Side-chain edits in a minibinder against a Campylobacterales nucleotidyltransferase domain-containing protein

Target sequence, possibly one domain of the full protein: MNVVDRLQKNLITTDSVLFGYLFGSYAKGLQTERSDIDIALYLNDTDLDTQLQITYELSKLLGKEIDLLVLNRAKNLYLLDEVFQEGIIIKESPKRFDFELIKQHQILDYKAFKKRLYVA

Starting binder sequence: MSKREEFEAAGEEALKVIKKIFKEGPTPELVKRINELMDKVFELAEEIGDSKIMAKAIYLRNLVDKVLAQ

The two are predicted to dock like this:
Amino acid sequence: MNVVDRLQKNLITTDSVLFGYLFGSYAKGLQTERSDIDIALYLNDTDLDTQLQITYELSKLLGKEIDLLVLNRAKNLYLLDEVFQEGIIIKESPKRFDFELIKQHQILDYKAFKKRLYVA
Amino acid sequence: MSKREEFEAAGEEALKVIKKIFKEGPTPELVKRINELMDKVFELAEEIGDSKIMAKAIYLRNLVDKVLAQ
Repeated sequence: MNVVDRLQKNLITTDSVLFGYLFGSYAKGLQTERSDIDIALYLNDTDLDTQLQITYELSKLLGKEIDLLVLNRAKNLYLLDEVFQEGIIIKESPKRFDFELIKQHQILDYKAFKKRLYVA
Repeated sequence: MSKREEFEAAGEEALKVIKKIFKEGPTPELVKRINELMDKVFELAEEIGDSKIMAKAIYLRNLVDKVLAQ
């Protein structure tokens, strides 16, 4: 069973996770043996203990180091843009579309703002 | 499939087309496709009659307009 299938199966019963994505090298099929697994999750509780427990459990499940992006407070719009463009959904929720729609507006506004700053 | 489910499916497809326009730029085919999807989104929103659904359709249309203006 591949990484995506294992994540999807495990996350069905993980109530602290509302929705999430696999992104980065594993999502693109460009991973090496040393690659961390990049996972973006929207949590119903962002307490530190919850984040550490999820990271540990997923690391144990996959036998690899997990790099967790917590979507609830993500401010890096370039990173979010990568997640939406290249990521694989590993848990679905009705809230996921609403989240992406709001963030796509923010990403587009930021790109337009940046373009205006660099144009003479 | 319920009207709400149809609305969500049309909205998801619209986001996919928007992301393609972001990555590859607009083409006549993509512009035609996104306009057809947005017509469907608004038809469904009117049939559903929920103000939150209509607000979401408007917000999605605004994103489309911004993408096409670039």

The site is a mostly helical surface where the target's hydrophobic Phe97, Leu101 and Leu108 lie among the acidic Glu92, Asp98, Glu100 and Asp109. The 70-residue binder meets it with helices 1 and 3. Binder Leu15, Phe22, Tyr59, Leu60 and Leu63 cover the hydrophobic stretch, while its Lys19, Lys56 and Lys66 form salt bridges to Glu100, Asp98 and Asp109, respectively. Every residue numbered above 70 in this discussion belongs to the target, and the rest belong to the binder.

All structures and binding effects here come from computation, not experiment. Each mutant is made from, and compared with, the best design so far, called the template.

1. Lying on binder helix 1, Leu15 touches target Phe97 and Glu100, and the edit is leucine 15 to tyrosine. The modelled interface deteriorates. Tyr15 keeps those contacts and adds hydrogen bonds to Glu100 and Gln104, but binder Lys19 loses its hold on Phe84 and Gln85. The larger ring probably disturbs its neighbour one turn along the helix.

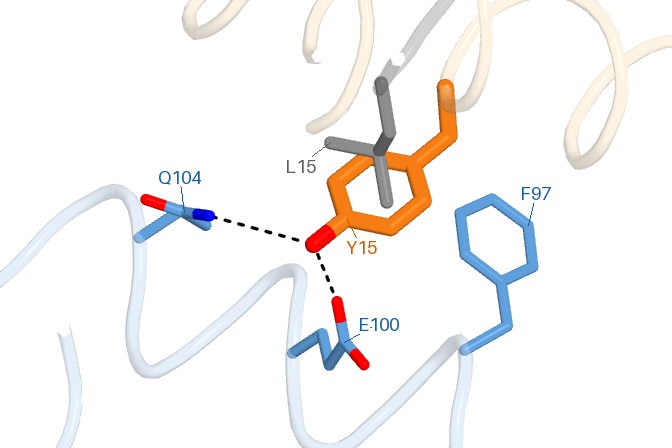
Leucine 15 to tyrosine, with the old side chain in gray, the new one in orange, and target Phe97, Glu100 and Gln104 in blue. Throughout, dashed lines are the polar contacts of just the one model drawn; the discussion ignores those that don't recur across predictions.

2. This mutant changes lysine 19 to leucine on helix 1. The lysine pairs with target Glu100, hydrogen bonds to the Phe84 backbone and rests against Phe84 and Gln85. The modelled interface deteriorates sharply. No reliable bound arrangement emerges, so there are no new contacts to read, but removing the charge opposite Glu100 is a likely cause.

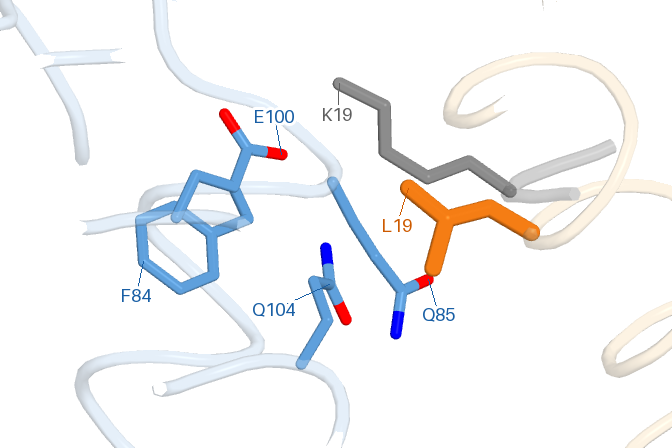
Lysine 19 to leucine, with target Phe84, Gln85, Glu100 and Gln104.

3. The edit lysine 19 to arginine replaces the same link to target Phe84, Gln85 and Glu100. The modelled interface is about unchanged, and the template keeps lysine. Arg19 retains the salt bridge and the Phe84 contact, without the backbone hydrogen bond or the Gln85 contact. Keeping the positive charge appears sufficient to hold level.

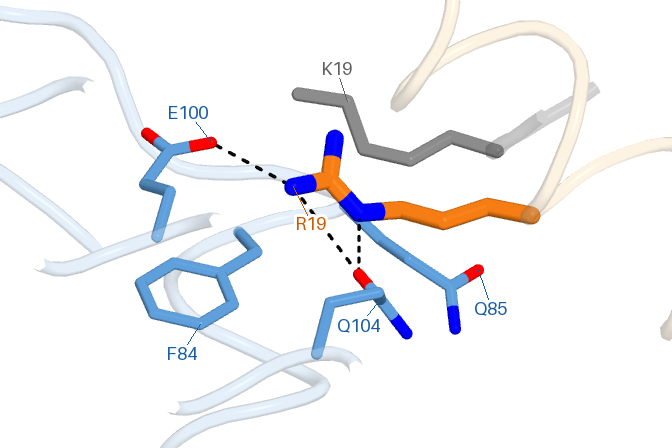
Lysine 19 to arginine, beside target Phe84, Gln85, Glu100 and Gln104.

4. Changing lysine 19 to threonine puts a short polar group in place of the partner of target Glu100. Here the modelled interface deteriorates. The binder cannot be placed with confidence, so the explanation is tentative: threonine has neither the reach nor the charge to replace the salt bridge.

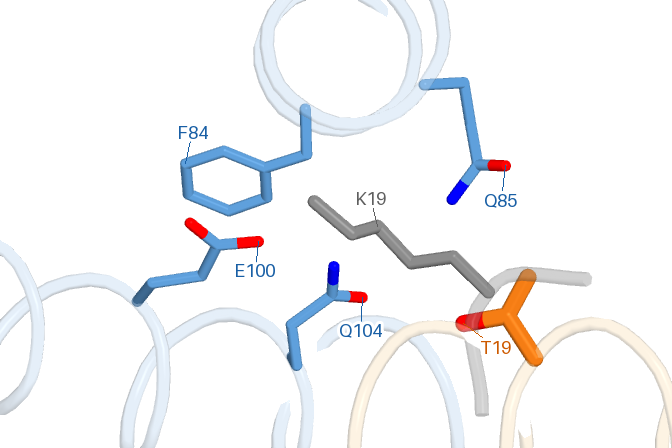
Lysine 19 to threonine, shown with target Phe84, Gln85, Glu100 and Gln104.

5. Next is glutamate 12 to asparagine on helix 1. The glutamate forms a salt bridge with target Arg96 and touches Phe97, while sitting near the like-charged Glu92. The modelled interface improves, and this mutant becomes the template. Asn12 hydrogen bonds to Arg96 and still meets Phe97. Elsewhere, binder Glu8 reaches Pro94, Lys56 leaves Phe97, and Lys66 loses its hydrogen bond to His105. Relief of charge repulsion plausibly outweighs the lost salt bridge.

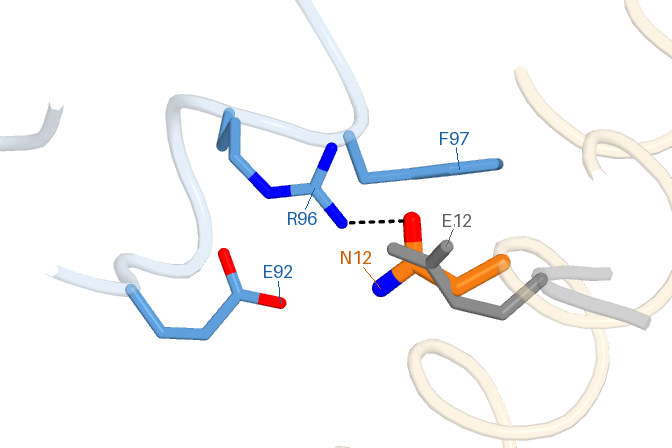
Glutamate 12 to asparagine, with target Glu92, Arg96 and Phe97.

6. On helix 1, lysine 23 to tyrosine replaces a side chain that only grazes target Gln85. The result is a large deterioration of the modelled interface. Tyr23 lies against Gln85 and hydrogen bonds to Asp81 and Lys111, while binder Lys19 loses Gln85 and Asn62 gains contact with His105. These mostly added contacts do not explain the drop.

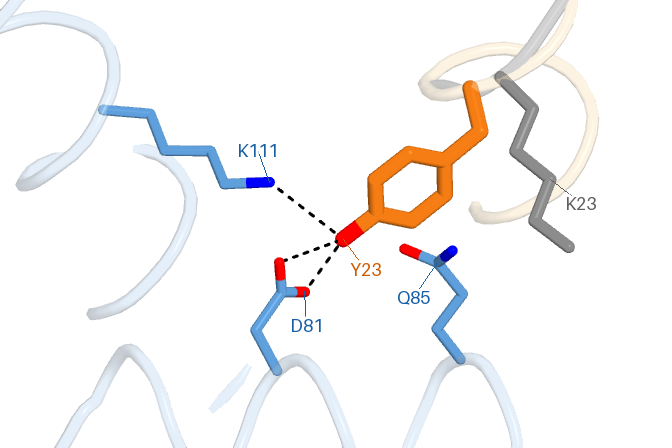
Lysine 23 to tyrosine, near target Asp81, Gln85 and Lys111.

7. Lysine 19 to arginine returns, now alongside Asn12, with the lysine still engaging target Phe84, Gln85 and Glu100. The modelled interface improves greatly, and Arg19 is carried forward. It keeps the Glu100 salt bridge and Phe84 contact and also hydrogen bonds to Gln104. Binder Leu15 gains Leu101 and Gln104, and Phe7 meets Phe97, although Asn12 loses its bond to Arg96 and Lys66 leaves Leu108. The broad guanidinium group can serve several polar partners at once. Since the same edit is neutral alongside Glu12, Asn12 may let the binder settle where arginine can do so.

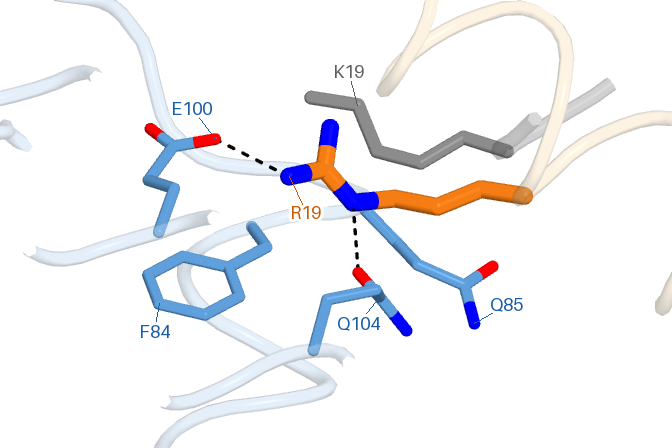
Lysine 19 to arginine, among target Phe84, Gln85, Glu100 and Gln104.

8. Over on helix 3, asparagine 62 to alanine trims a residue in marginal contact with target His105. The modelled interface holds about steady, and Asn62 stays. Alanine is just as peripheral, which suggests that the amide contributes little.

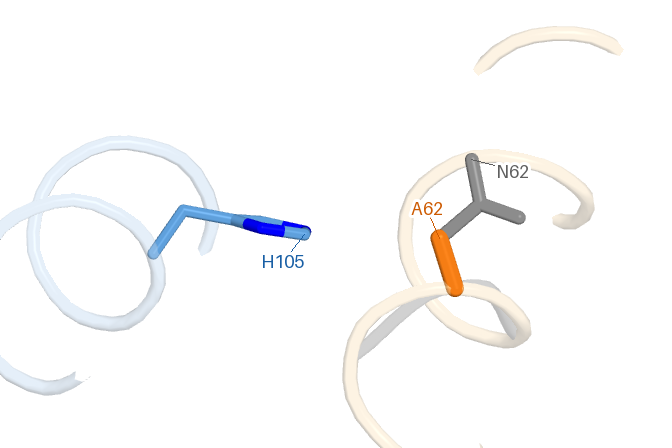
Asparagine 62 to alanine, beside target His105.

9. The edit lysine 23 to arginine keeps the charge on a side chain that skims target Gln85. There is no appreciable change in the modelled interface, so the template stands. Arg23 gains a hydrogen bond to Gln85, but at the edge of a site such a bond may be worth little more than one to water.

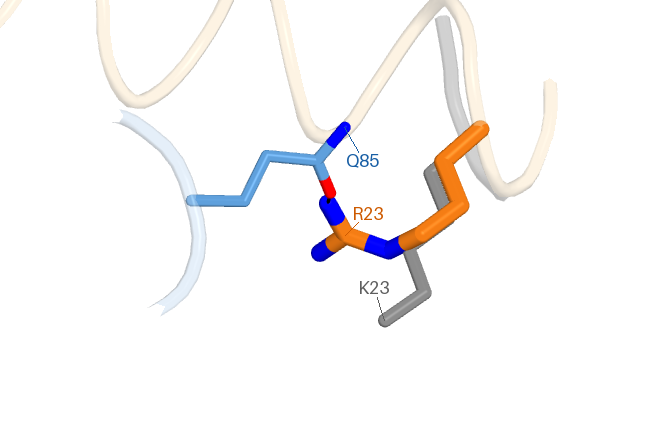
Lysine 23 to arginine, next to target Gln85.

10. Leucine 60 to serine alters a helix 3 residue that now sits against target Phe97 and Leu101. The modelled interface deteriorates severely. Ser60 hardly reaches either residue. Binder Leu15 also loses Leu101 and Gln104, Arg19 loses its Gln104 hydrogen bond, and Glu8 ends up near the like-charged Asp98. New hydrogen bonds from Asn12 to Ser93 and Arg96 do not compensate. A small polar residue probably leaves the hydrophobic centre underfilled and lets the binder shift.

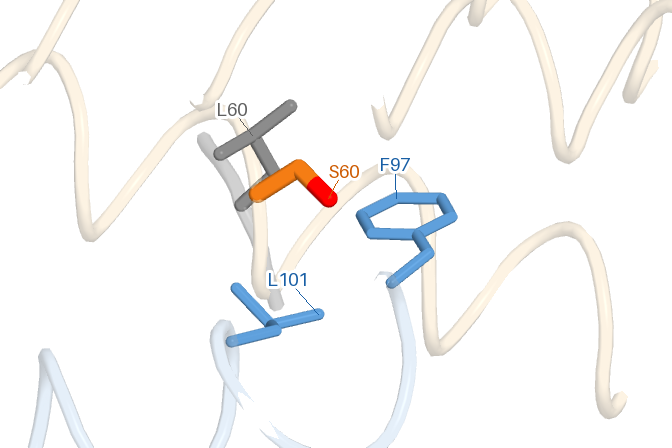
Leucine 60 to serine, facing target Phe97 and Leu101.

11. With arginine 19 to leucine, the residue replaced touches target Phe84 and bonds to Glu100 and Gln104. The modelled interface deteriorates. Leu19 fits against Phe84, Gln85 and Gln104, but makes no salt bridge or hydrogen bond. Nonpolar contact alone seems a poor substitute here.

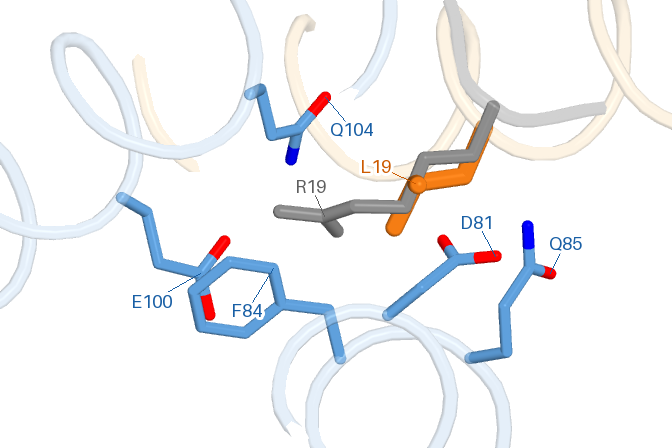
Arginine 19 to leucine, with target Asp81, Phe84, Gln85, Glu100 and Gln104.

12. Arginine 19 to tyrosine puts a ring in place of the same partner of target Phe84, Glu100 and Gln104. This time the modelled interface deteriorates steeply. Tyr19 contacts only Gln85. As with leucine and threonine, the missing charge is a likely cause, and losing Phe84 and Gln104 may add to the cost.

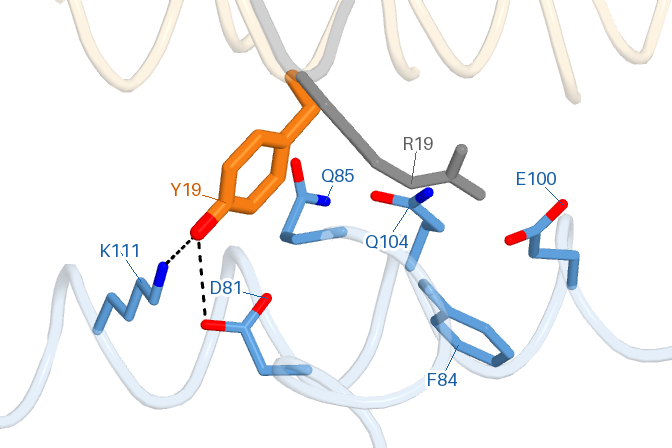
Arginine 19 to tyrosine, with target residues including Phe84, Gln85, Glu100 and Gln104.

13. Leucine 15 to valine shortens a side chain that spans target Phe97, Glu100, Leu101 and Gln104. A large deterioration of the modelled interface follows. Val15 keeps only Gln104, and binder Leu60 loses Phe97. Together with the tyrosine mutant, this suggests a space suited to leucine, with valine too short and tyrosine too bulky.

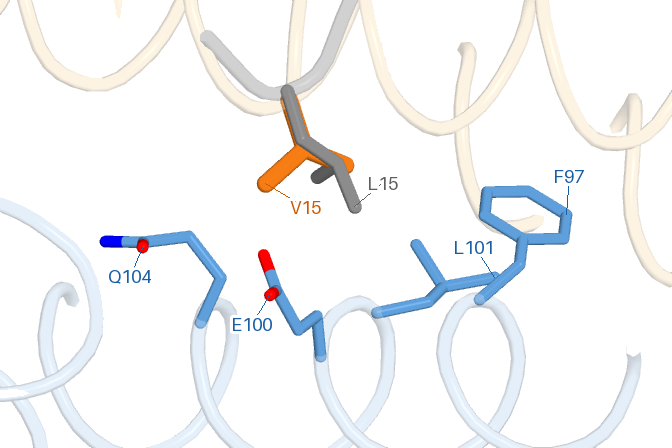
Leucine 15 to valine, opposite target Phe97, Glu100, Leu101 and Gln104.

14. Near the start of helix 1, phenylalanine 7 to arginine replaces a ring that leans on target Phe97. The modelled interface deteriorates greatly. Arg7 only brushes Phe97, and although binder Asn12 gains hydrogen bonds to Glu92 and Arg96, Leu15 loses Leu101 and Gln104. Arg19 gives up its Gln104 bond and lies near the like-charged Arg96. Such scattered changes suggest that Phe7 helps to position helix 1.

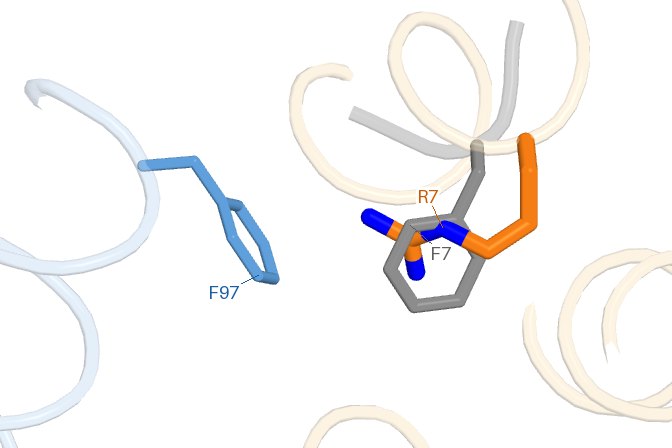
Phenylalanine 7 to arginine, beside target Phe97.

15. The neighbouring edit is glutamate 8 to tyrosine, where the glutamate contacts target Pro94 and Phe97. The modelled interface improves, and Tyr8 joins the template. It touches the same residues, while binder Lys56 gains packing against Asp98, Lys66 and Val67 meet Leu108, and Phe7 leaves Phe97. An aromatic ring probably suits the nonpolar faces of proline and phenylalanine better than a carboxylate does, and it also removes a negative charge from the vicinity of Asp98.

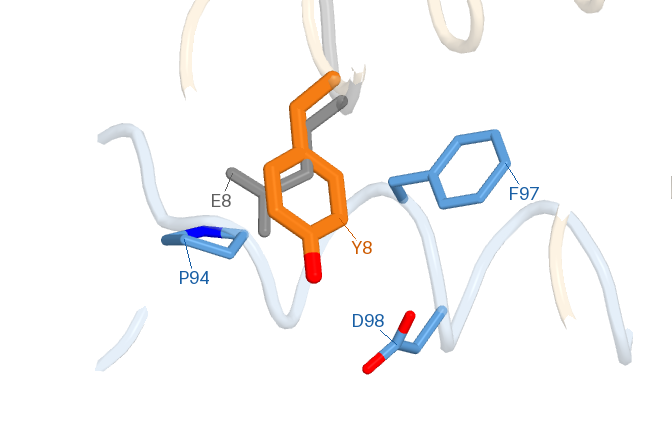
Glutamate 8 to tyrosine, with target Pro94, Phe97 and Asp98.

16. Leucine 60 to valine puts a smaller hydrophobic residue where leucine meets target Phe97 and Leu101. The modelled interface deteriorates. Val60 still touches both, though binder Lys56 loses its packing against Asp98. Valine may fill the space less well, and its branching near the backbone is generally less favorable in a helix.

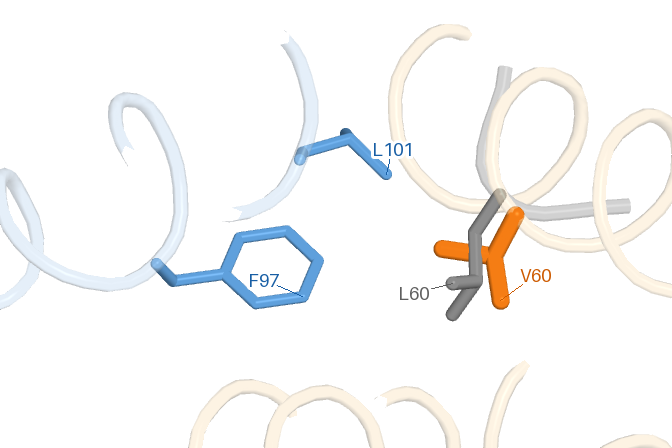
Leucine 60 to valine, opposite target Phe97 and Leu101.

17. Lysine 23 to tyrosine is tried with Arg19 and Tyr8 present, the lysine again just skirting target Gln85. The modelled interface stays about level, and the edit is not kept. Tyr23 once more touches Gln85 and bonds to Asp81 and Lys111, while binder Lys66 and Val67 lose Leu108. Gains and losses may cancel, but the tyrosine's own contacts do not explain why it costs so much more in the earlier template.

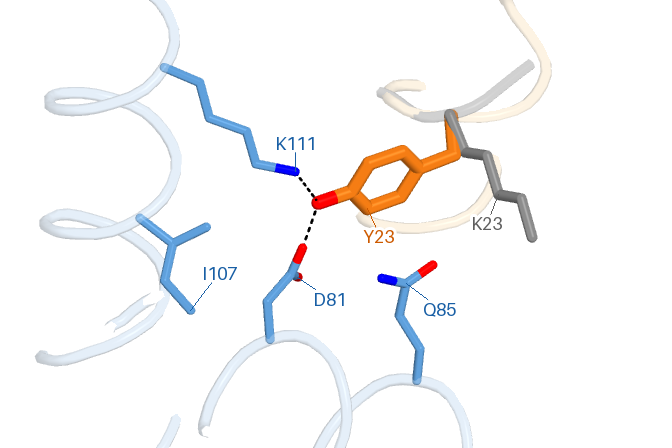
Lysine 23 to tyrosine, with target Asp81, Gln85, Ile107 and Lys111.

18. Tyrosine 8 to aspartate exchanges the ring lying on target Pro94 and Phe97 for a short acid. With this edit the modelled interface deteriorates. Asp8 retains only Phe97. Binder Phe7 regains that residue, but Lys56 and Leu60 lose it, and Lys56 sits less closely against Asp98. Both acids tried here trail tyrosine, consistent with a preference for a large, uncharged side chain.

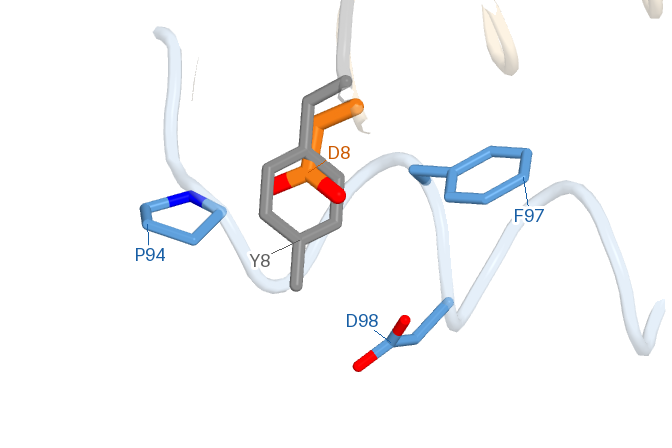
Tyrosine 8 to aspartate, near target Pro94, Phe97 and Asp98.

The best design overall is mutant 15, which carries glutamate 8 to tyrosine, glutamate 12 to asparagine and lysine 19 to arginine. Its modelled interface is greatly improved over the start and is predicted with confidence.

Final binder sequence: MSKREEFYAAGNEALKVIRKIFKEGPTPELVKRINELMDKVFELAEEIGDSKIMAKAIYLRNLVDKVLAQ

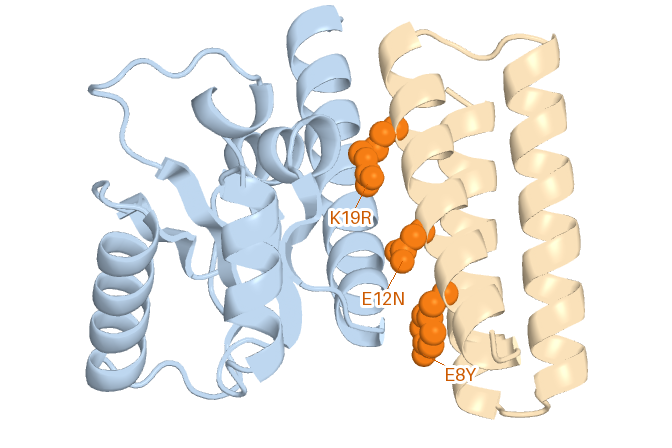
The whole final complex, with the target in pale blue, the binder in pale orange and the side chains that differ from the start as orange spheres.

For this target, the predictions favor a closely fitted hydrophobic centre over Phe97 and Leu101. Leucine is preferred at binder positions 15 and 60: smaller residues fare worse at both, as does tyrosine at 15. Toward target Glu92, Pro94 and Asp98, they favor uncharged residues, with tyrosine at 8, asparagine at 12 and phenylalanine retained at 7. Position 19 calls for a long, positive side chain to pair with target Glu100, preferably arginine once Asn12 is present.

The rest of the modelled interface comes from binder Phe22, Tyr59, Leu63 and Val67 along the target helix from Leu101 to Lys111, and from the salt bridges of Lys56 and Lys66 to Asp98 and Asp109. These positions are not varied, so their importance is inferred from contacts alone. The edits at peripheral positions 23 and 62 bring no predicted gain.

The predictions argue against acids at 8 and 12, arginine at 7, a neutral residue at 19 and shrinking either central leucine. They also favor keeping the central packing and the Glu100 salt bridge intact over adding hydrogen bonds at the rim.